The target is the immunity protein Imm1 from Actinoplanes, or possibly one domain of it.

Target sequence: MSSWHFAHESGPVTGEGAVTHLRERVAAGELETWLRHDDGRMLGVVTNGNRAMVMAMDEFGDPSRHAVDPDANGEESGYRLSNGQVDRYDNRDTIPLGTALDVVRELIDHGRWPAEVAWQDDRN

Starting nanobody, numbered sequentially along the chain: DVQLQASGGGSVQAGGSLRLSCVASQNLSSAYAVGWYRQVPGSQRERVALIVSDYIDYAGSVEGRFTISRDNAKNSIYLQMNNLKPEDSAVYYCRAATWKSYWGQGTQVTVSS

Predicted starting complex, target first:
Amino acid sequence: MSSWHFAHESGPVTGEGAVTHLRERVAAGELETWLRHDDGRMLGVVTNGNRAMVMAMDEFGDPSRHAVDPDANGEESGYRLSNGQVDRYDNRDTIPLGTALDVVRELIDHGRWPAEVAWQDDRN
Amino acid sequence: DVQLQASGGGSVQAGGSLRLSCVASQNLSSAYAVGWYRQVPGSQRERVALIVSDYIDYAGSVEGRFTISRDNAKNSIYLQMNNLKPEDSAVYYCRAATWKSYWGQGTQVTVSS
């Protein structure tokens, strides 16, 4: 039973429902989206429409991991946060938006990090 | 690198109030998560309050009594603690996070019955 929710919503989501909602949010200019699990874990997705920073926090609220694209070069901007700040990230620390949506779907539907996505362990 | 300085702790009788402050050495605008944690010697540090983007979460034991806030213009994080109880006695640590965590040095809160 999946217990993931969008941060401000009480109802659980399916993977397909979450992907649809994320696309709607991006189309509306809401580029920073957080999901929460009933156990306290959180997943953040910040996109510029092309790529996304995908980061996870454990149930204690510590950073746990973020998705990486080790062979990607360069950087992109346009990652607008909810507070209005626009961030810039190295492409190595982001993944294509479509891949980010696949991560969300897999995590919600199956409770696992997709094996085909590389992750950096952010714990220390 | 962000350095955090916590202050505002002290001794207070049960039922009292304290306001903790945490000032960052640099701009906090890029921190997507800020929080307050507390620790009693011999125990694990526990989460008290967390802001992630515009979502706020409190530990059940403090909900309704504590309020977390952030003021990005002042590079500051606050914890207003009302109706304090002896079990709230602890060292309180502030925290700011991107995919890296930055911790304050802690400030002692002592609540006497």
């Amino acid at each position: 039973m999946s217990s993931w929710h969008f941060a401000h919503e009480s109802g659980p989501v399916t993977g397909e429902g979450a992907v649809t909602h994320l696309r709607e949010r991006v189309a509306a200019g809401e580029l920073e989206t957080w999901l929460r699990h009933d156990d306290g874990r959180m997943l953040g997705v910040v996109t510029n429409g092309n790529r996304a920073m995908v980061m996870a926090m454990d149930e204690f609220g510590d950073p746990s991991r973020h998705a990486v694209d080790p062979d990607a070069n360069g950087e992109e901007s346009g990652y607008r946060l909810s507070n209005g700040q626009v961030d810039r990230y190295d492409n190595r620390d982001t993944i294509p938006l479509g891949t980010a949506l696949d991560v969300v779907r897999e995590l919600i539907d199956h409770g696992r990090w997709p094996a085909e996505v590389a992750w950096q362990d952010d714990r220390n | 690198d962000v350095q955090l300085q916590a202050s505002g702790g002290g001794s207070v009788q049960a039922g009292g109030s304290l306001r903790l402050s945490c000032v960052a050495s640099q701009n906090l605008s890029s921190a997507y998560a800020v929080g307050w944690y507390r620790q009693v010697p011999g125990s694990q540090r526990e989460r008290v309050a967390l802001i992630v983007s515009d979502y706020i979460d409190y530990a059940g034991s403090v909900e309704g009594r504590f309020t977390i806030s952030r003021d990005n213009a002042k590079n500051s994080i606050y914890l207003q603690m009302n109706n304090l109880k002896p079990e709230d006695s602890a060292v309180y640590y502030c925290r700011a996070a991107t995919w890296k965590s930055y911790w304050g040095q802690g400030t002692q809160v002592t609540v006497s019955s």

All structures here were computed, and every effect on binding is a prediction drawn from them, not a measurement.

The first step, S30K/L50I, ranked about level with the starting design, which stayed the running best. In the binder's CDR1, Lys30 only grazed the target's Gln85 and Asp87, as serine had. In CDR2, Ile50 traded leucine's faint touch on the target's Met57 for an equally faint one on Gly61. The binder's Ser53 gained a hydrogen bond to the target's Glu32, but neither new side chain found a firm partner.

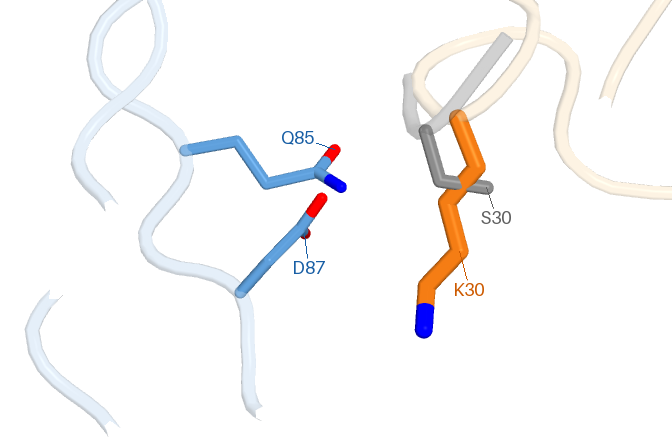
S30K beside the target's Gln85 and Asp87, with the old side chain in gray, the new one in orange and target residues in blue. The close-ups each come from a single predicted structure, whose polar contacts are dashed; a bond that most other predictions lack is treated as absent in the text.

D54Q/T98N came out behind the starting design in the prediction. Gln54 kept aspartate's hydrogen bond and packing with the target's His8, while Asn98 in CDR3 brushed the target's Met55, Met57 and Pro63. The binder's Tyr32 left the target's Met57 for Leu81 and Tyr89. These contacts did not clearly explain the decline, and the pair was dropped.

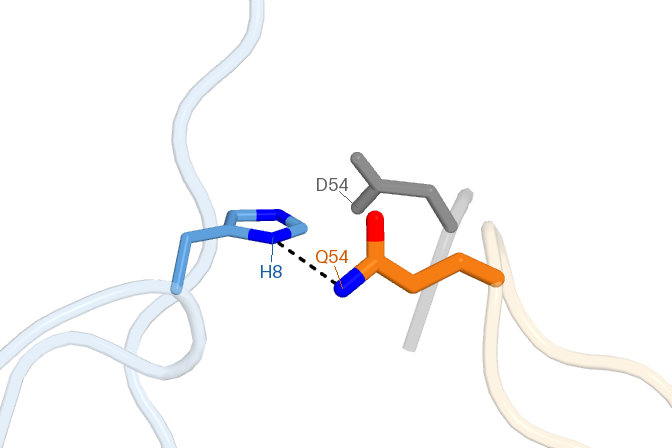
D54Q next to the target's His8.

Y55G ranked far lower than the starting design. The binder's Tyr55, in CDR2, had packed against the target's Ala7, His8 and Arg36, and with glycine there the model could not place the binder with confidence. Losing the ring probably removed a broad packing surface, and glycine may also have loosened the loop.

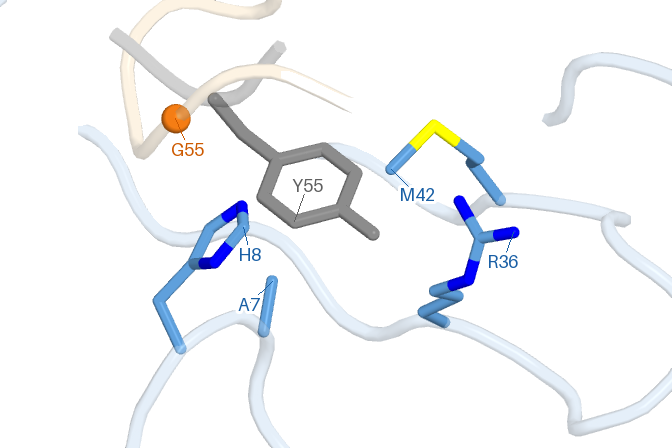
Y55G with the target's Ala7, His8, Arg36 and Met42.

R95T also made the binder much less likely to bind, by the model, and left no reliable bound structure. Arg95, at the base of the binder's CDR3, had formed a salt bridge with the target's Asp62 and a hydrogen bond to the backbone of Gly61. Threonine is short and uncharged, so it presumably could replace neither. The starting design remained the running best.

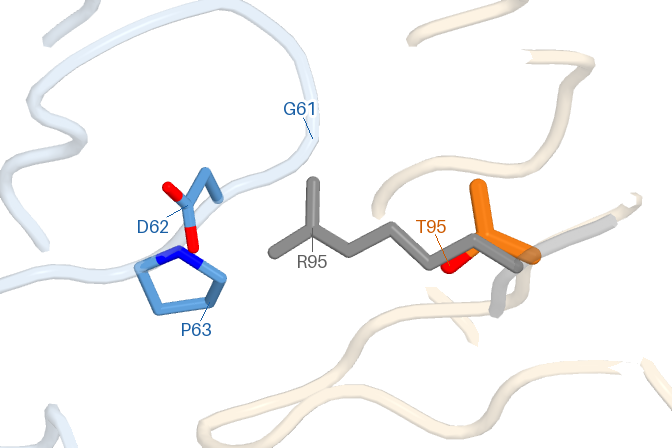
R95T with the target's Gly61, Asp62 and Pro63.

L50F/D57E was predicted to boost binding greatly and became the running best. Where Leu50 had hardly reached the target, Phe50 packed on its Phe60 and Gly61. The binder's Glu57 lightly touched that same Phe60, whereas aspartate had had no steady partner.

The binder's Tyr32 also shifted from the target's Met57 to Met53 and gained hydrogen bonds to Asp87 and Tyr89, while the framework's Tyr37 lost its bond to the target's Phe60 backbone. Contact between two aromatic rings was a plausible source of the gain, but the mutations arrived together, so neither could take sole credit.

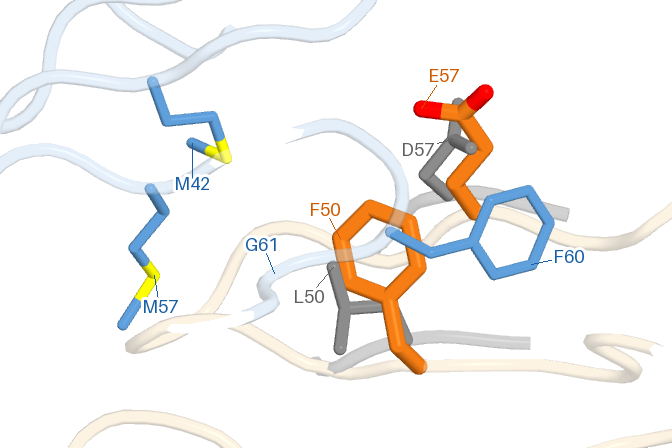
L50F/D57E among the target's Met42, Met57, Phe60 and Gly61.

A97N ranked lower than the new running best and was not kept. Asn97 in CDR3 preserved alanine's packing on the target's Pro63 and added a hydrogen bond to the Gly61 backbone, so the contacts alone looked favorable. One possibility was that it competed with the binder's Arg95, which had bonded to the same stretch of backbone.

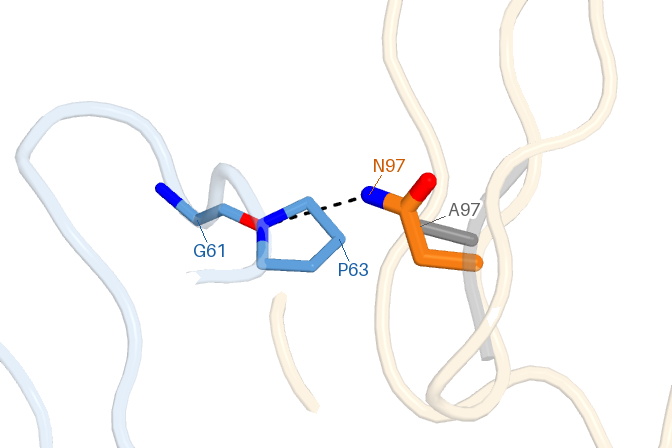
A97N beside the target's Gly61 and Pro63.

S53L was predicted to destabilize the complex severely and was discarded. The binder's Ser53 had rested against the target's Trp34, but leucine packed on Met42 instead. The disturbance reached CDR1, where Ser29 lost a hydrogen bond to the target's Gln85, and Tyr32 lost the target's Met53 and Asp87. A bulkier side chain may not have fitted beside Trp34 without displacing the binder.

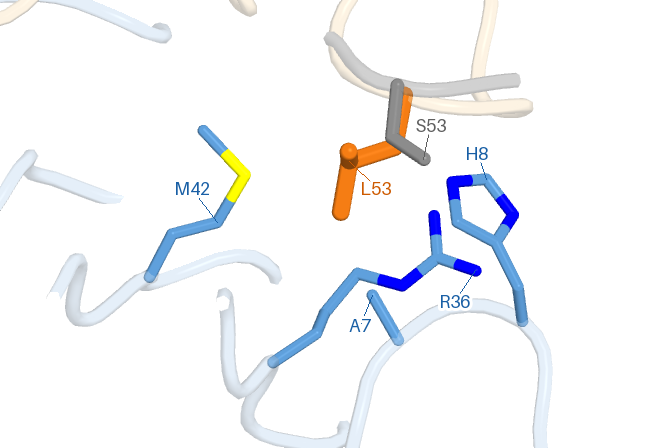
S53L with the target's Ala7, His8, Arg36 and Met42, the old binder laid onto the new pose.

S30I/F50L came out far behind the running best in the prediction. Ile30, like serine, only skimmed the target's Gln85. Leu50 gave up the ring's packing on the target's Phe60 and Gly61 and found nothing steady in return. The binder's Tyr32 slid back to the target's Met57, losing Met53, Asp87 and Tyr89. Much of the arrangement gained with L50F/D57E was thus undone, though either mutation could have contributed.

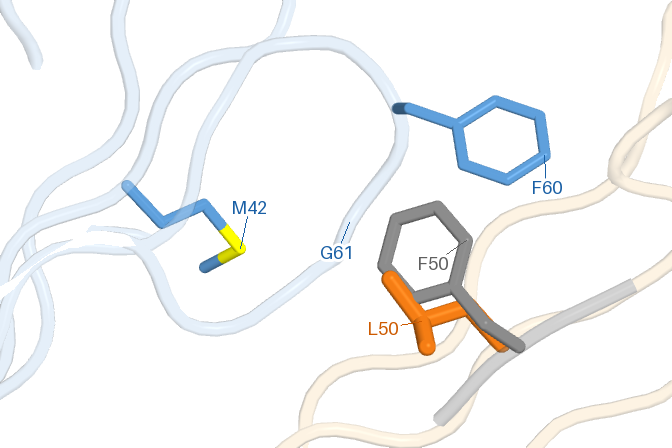
F50L near the target's Met42, Phe60 and Gly61.

Y32F ranked higher and was carried forward as the running best. The binder's Tyr32 had packed among the target's Trp34, Met53, Met55 and Leu81, with hydrogen bonds to Asp87 and Tyr89. Phenylalanine lost those bonds but kept the packing and also reached the target's Val46. In such a hydrophobic pocket, the hydroxyl may have cost more to bury than its bonds repaid. Nearby, the binder's Asn27 replaced Ser29 as the hydrogen-bond partner of the target's Gln85, and the binder's Ala33 eased off the target's Met57.

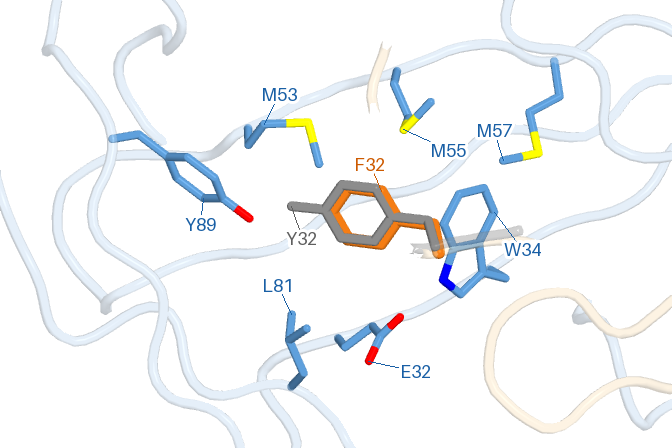
Y32F among the target's Glu32, Trp34, Met53, Met55, Met57, Leu81 and Tyr89.

N27Q/A97V was predicted to diminish binding, so the Y32F design stood. The longer Gln27 lost asparagine's hydrogen bond to the target's Gln85, although the binder's Ser29 picked it up again. Val97 packed on the target's Pro63 just as alanine had. Neither larger side chain brought a new partner, and the cause of the decline was unclear.

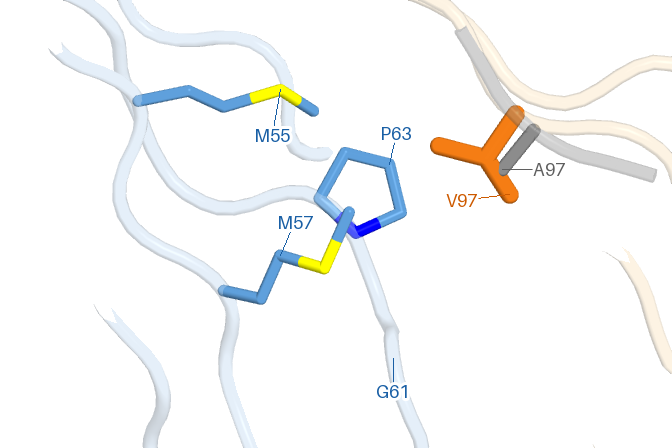
A97V with the target's Met55, Met57, Gly61 and Pro63.

With F50L/W99F, the binder was less likely to bind, by the model, and the pair was set aside. Trp99 in CDR3 had spread across the target's Met53, Met55, His66, Tyr89 and Asp93, while the smaller phenylalanine held only Met53 and His66. Leu50 again let go of the target's Phe60. The framework made up some ground, with Trp103 packing on that Phe60 and Arg47 bonding to the target's Glu59 backbone, but apparently not enough to offset the lost aromatic surface.

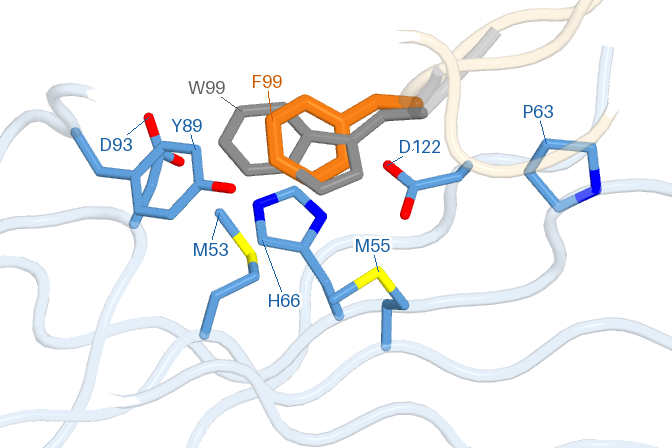
W99F with the target's Met53, Met55, Pro63, His66, Tyr89, Asp93 and Asp122.

Y55F came out behind in the prediction and was not adopted. Phenylalanine stayed against the target's His8 and Arg36 but lost tyrosine's packing on Ala7 and Met42. The binder's Glu57 gained a salt bridge to the target's Arg36, while its Ser53 lost the bond to the target's Glu32 and its Phe32 left the target's Met53. Unlike at binder position 32, the hydroxyl seemed useful here, perhaps by helping to seat the ring.

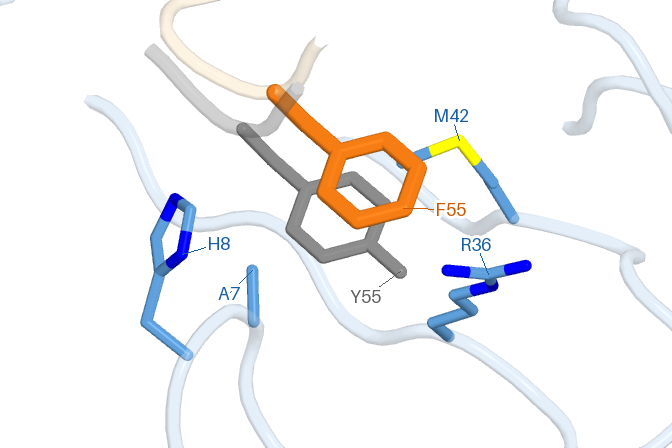
Y55F with the target's Ala7, His8, Arg36 and Met42.

S30Q/D54Q ranked far below the running best. Gln30 made only glancing contact with the target's Gln85, Asp87 and Arg88. This time Gln54 lost aspartate's hydrogen bond and packing with the target's His8, and the neighboring Tyr55 came off the target's Ala7. The binder's Asn27 and Ser29 also lost their bonds to the target's Gln85 and Asn83. Both loops appeared to loosen, and the loss could not be assigned to one mutation.

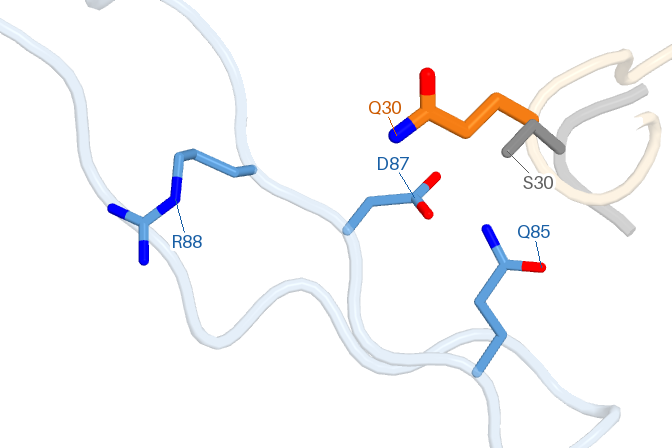
S30Q near the target's Gln85, Asp87 and Arg88.

A large drop in predicted binding followed S29N/S53R, which was discarded. Asn29 kept serine's backbone hydrogen bond to the target's Asn83 and its packing on Gln85. Arg53 stayed on the target's Trp34 and turned the hydrogen bond with Glu32 into a salt bridge. Yet the binder's Phe32 lost the target's Met53, and its Asn27 lost the target's Gln85. As with leucine, bulk at binder position 53 may have pushed CDR1 out of place, although this step did not isolate the effect.

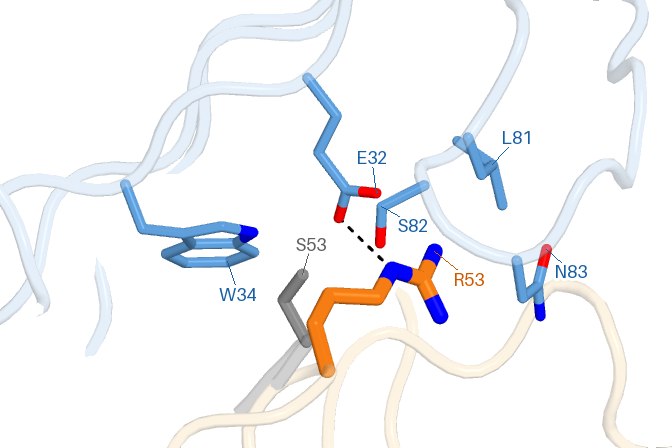
S53R with the target's Glu32, Trp34, Leu81, Ser82 and Asn83.

F50L/D54E left predicted binding essentially unchanged, and the running best stayed as it was. Leu50 lost the packing on the target's Phe60, and Glu54 moved from the target's His8 to Ser82. Meanwhile the binder's Ala33 packed on the target's Met57, and its Arg47 bonded to the target's Glu59 backbone. Those gains may have compensated, but they had also appeared with F50L/W99F. Evidently neither Phe50 nor the bond to His8 was indispensable in the model.

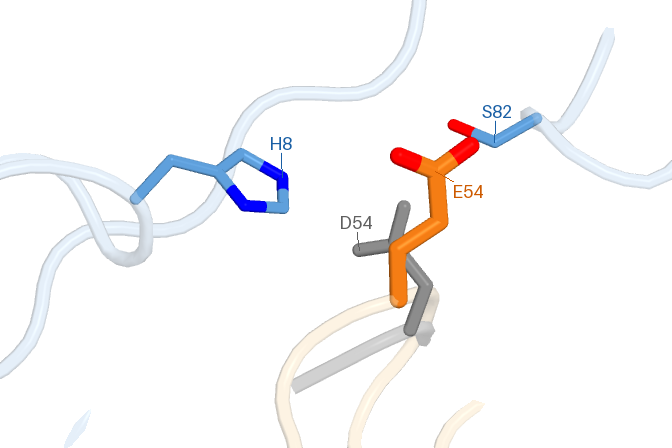
D54E beside the target's His8 and Ser82.

A33G/T98F was predicted to destabilize the complex substantially and was dropped. The binder's Ala33 and Thr98 had touched the target only lightly, and their replacements did even less: Gly33 brushed the target's Met57 and Phe98 its Met55. More tellingly, the binder's Phe32 lost the target's Met53 and Leu81. Glycine next door may have made that ring harder to hold in place, or the bulky Phe98 may have crowded it.

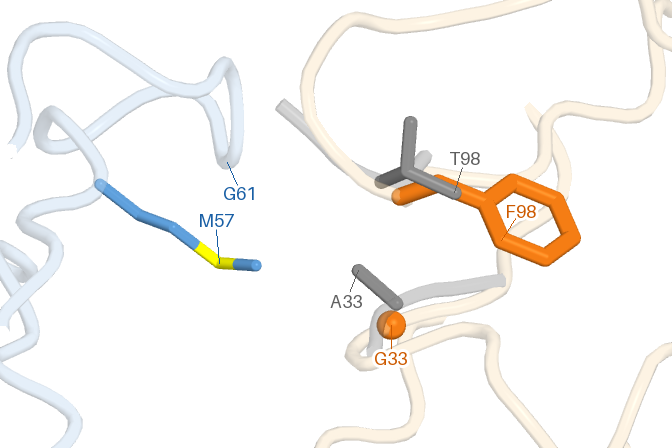
T98F/A33G near the target's Met57 and Gly61.

R95L/T98W came out far behind the running best in the prediction. Leu95 could form neither arginine's salt bridge with the target's Asp62 nor its hydrogen bond to Gly61, and Trp98 found no steady contact. The binder's Phe50 gained packing on the target's Met42 and Met57, but CDR1 lost hold of the target's Gln85 and Met53. Taken with R95T, this suggested that binder position 95 needed a positive charge.

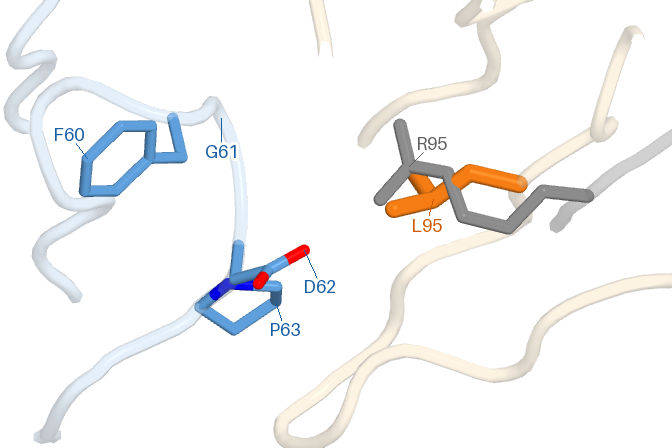
R95L with the target's Phe60, Gly61, Asp62 and Pro63.

R95K/A97N was predicted to stabilize the complex and became the running best. Lys95 kept the salt bridge with the target's Asp62 but released the Gly61 backbone, where Asn97 now bonded while still packing on the target's Pro63. A97N had ranked lower beside arginine in an earlier design, so the two residues may have worked by dividing arginine's jobs between them. Lysine was not tested alone.

CDR1 also rearranged. The binder's Ser29 bonded to the target's Asp87, Ser30 to its Asn83, and Ala31 packed on its Leu81, replacing the earlier contacts made by the binder's Asn27 and Ser29.

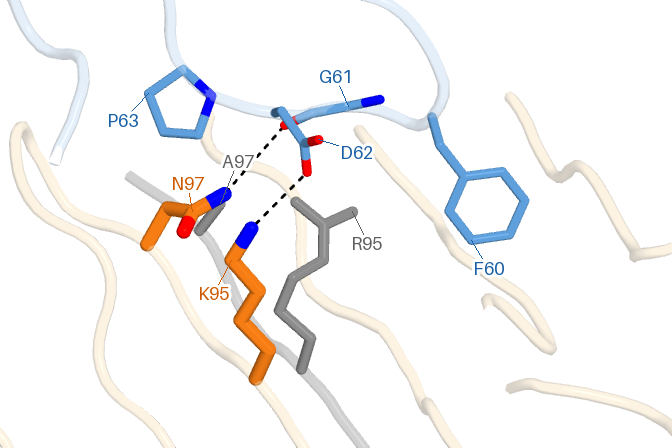
R95K/A97N with the target's Phe60, Gly61, Asp62 and Pro63.

L28I/K100R ranked far lower and was not kept. Ile28 lost leucine's slight touch on the target's Gln85, and Arg100 just reached the target's Pro63, where lysine had had no steady contact. Despite these small local changes, the binder shifted on the target, and its Ser29, Ser30 and Ala31 lost their newly gained contacts. Residues at the edge of the interface may have mattered through loop shape.

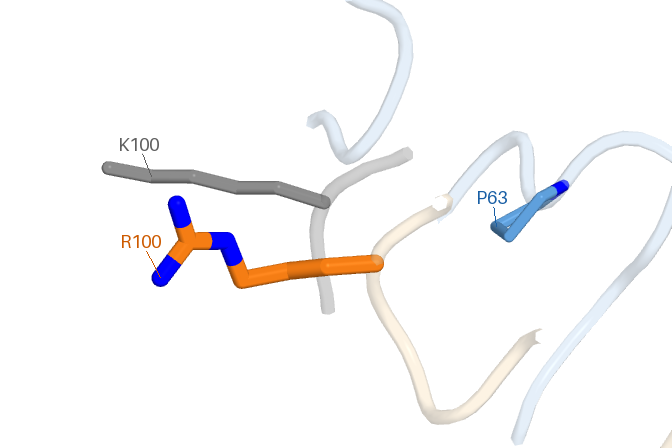
K100R near the target's Pro63.

The best design overall was therefore the one from the R95K/A97N step. It carried Y32F/L50F/D57E/R95K/A97N, ranked far higher than the start and had a confidently predicted interface.

Final sequence: DVQLQASGGGSVQAGGSLRLSCVASQNLSSAFAVGWYRQVPGSQRERVAFIVSDYIEYAGSVEGRFTISRDNAKNSIYLQMNNLKPEDSAVYYCKANTWKSYWGQGTQVTVSS

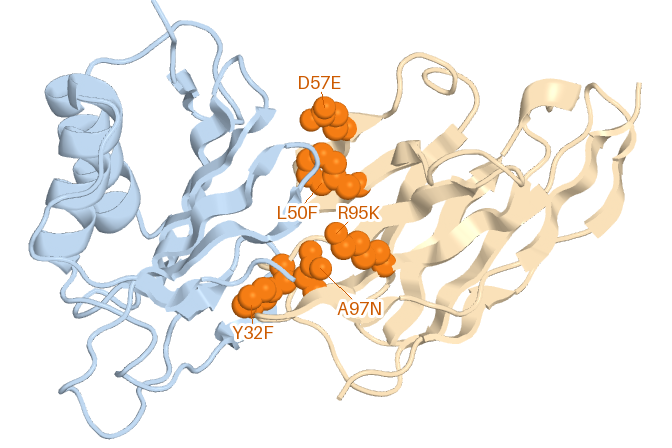
The final complex, with the target in pale blue, the binder in pale orange and side chains that differ from the start as orange spheres.

Against this target, the predictions favored aromatic side chains on the hydrophobic face of its strands. At binder position 32, phenylalanine beat tyrosine near the target's Met55. Trp99 covered the target's Met53, Met55 and His66, and Tyr55 did better than phenylalanine or glycine against the target's Arg36 and Met42. Phe50 on the target's Phe60 and Gly61, introduced with Glu57, was part of the one large gain, though leucine was tolerated there alongside Glu54. The binder's unchanged Val52 packed between these patches, on the target's Trp34, Met42 and Met57.

Among polar contacts, the predictions favored a positive charge at binder position 95 facing the target's Asp62, ideally lysine paired with Asn97 on the target's Gly61 backbone. The framework's Arg47 added salt bridges to the target's Glu59 and Asp62 in the final model. A small serine suited binder position 53 beside the target's Trp34 and Glu32, and an acidic residue fared better at position 54, near the target's His8, than the designs carrying glutamine.

The predictions disfavored bulk at binder position 53, an uncharged residue at 95 and smaller side chains at 55. Paired mutations that shrank Trp99 or put a large ring at 98 also fell behind. Above all, the model favored keeping CDR1 seated, since an added hydrogen bond or salt bridge rarely rescued a design in which that loop had slipped.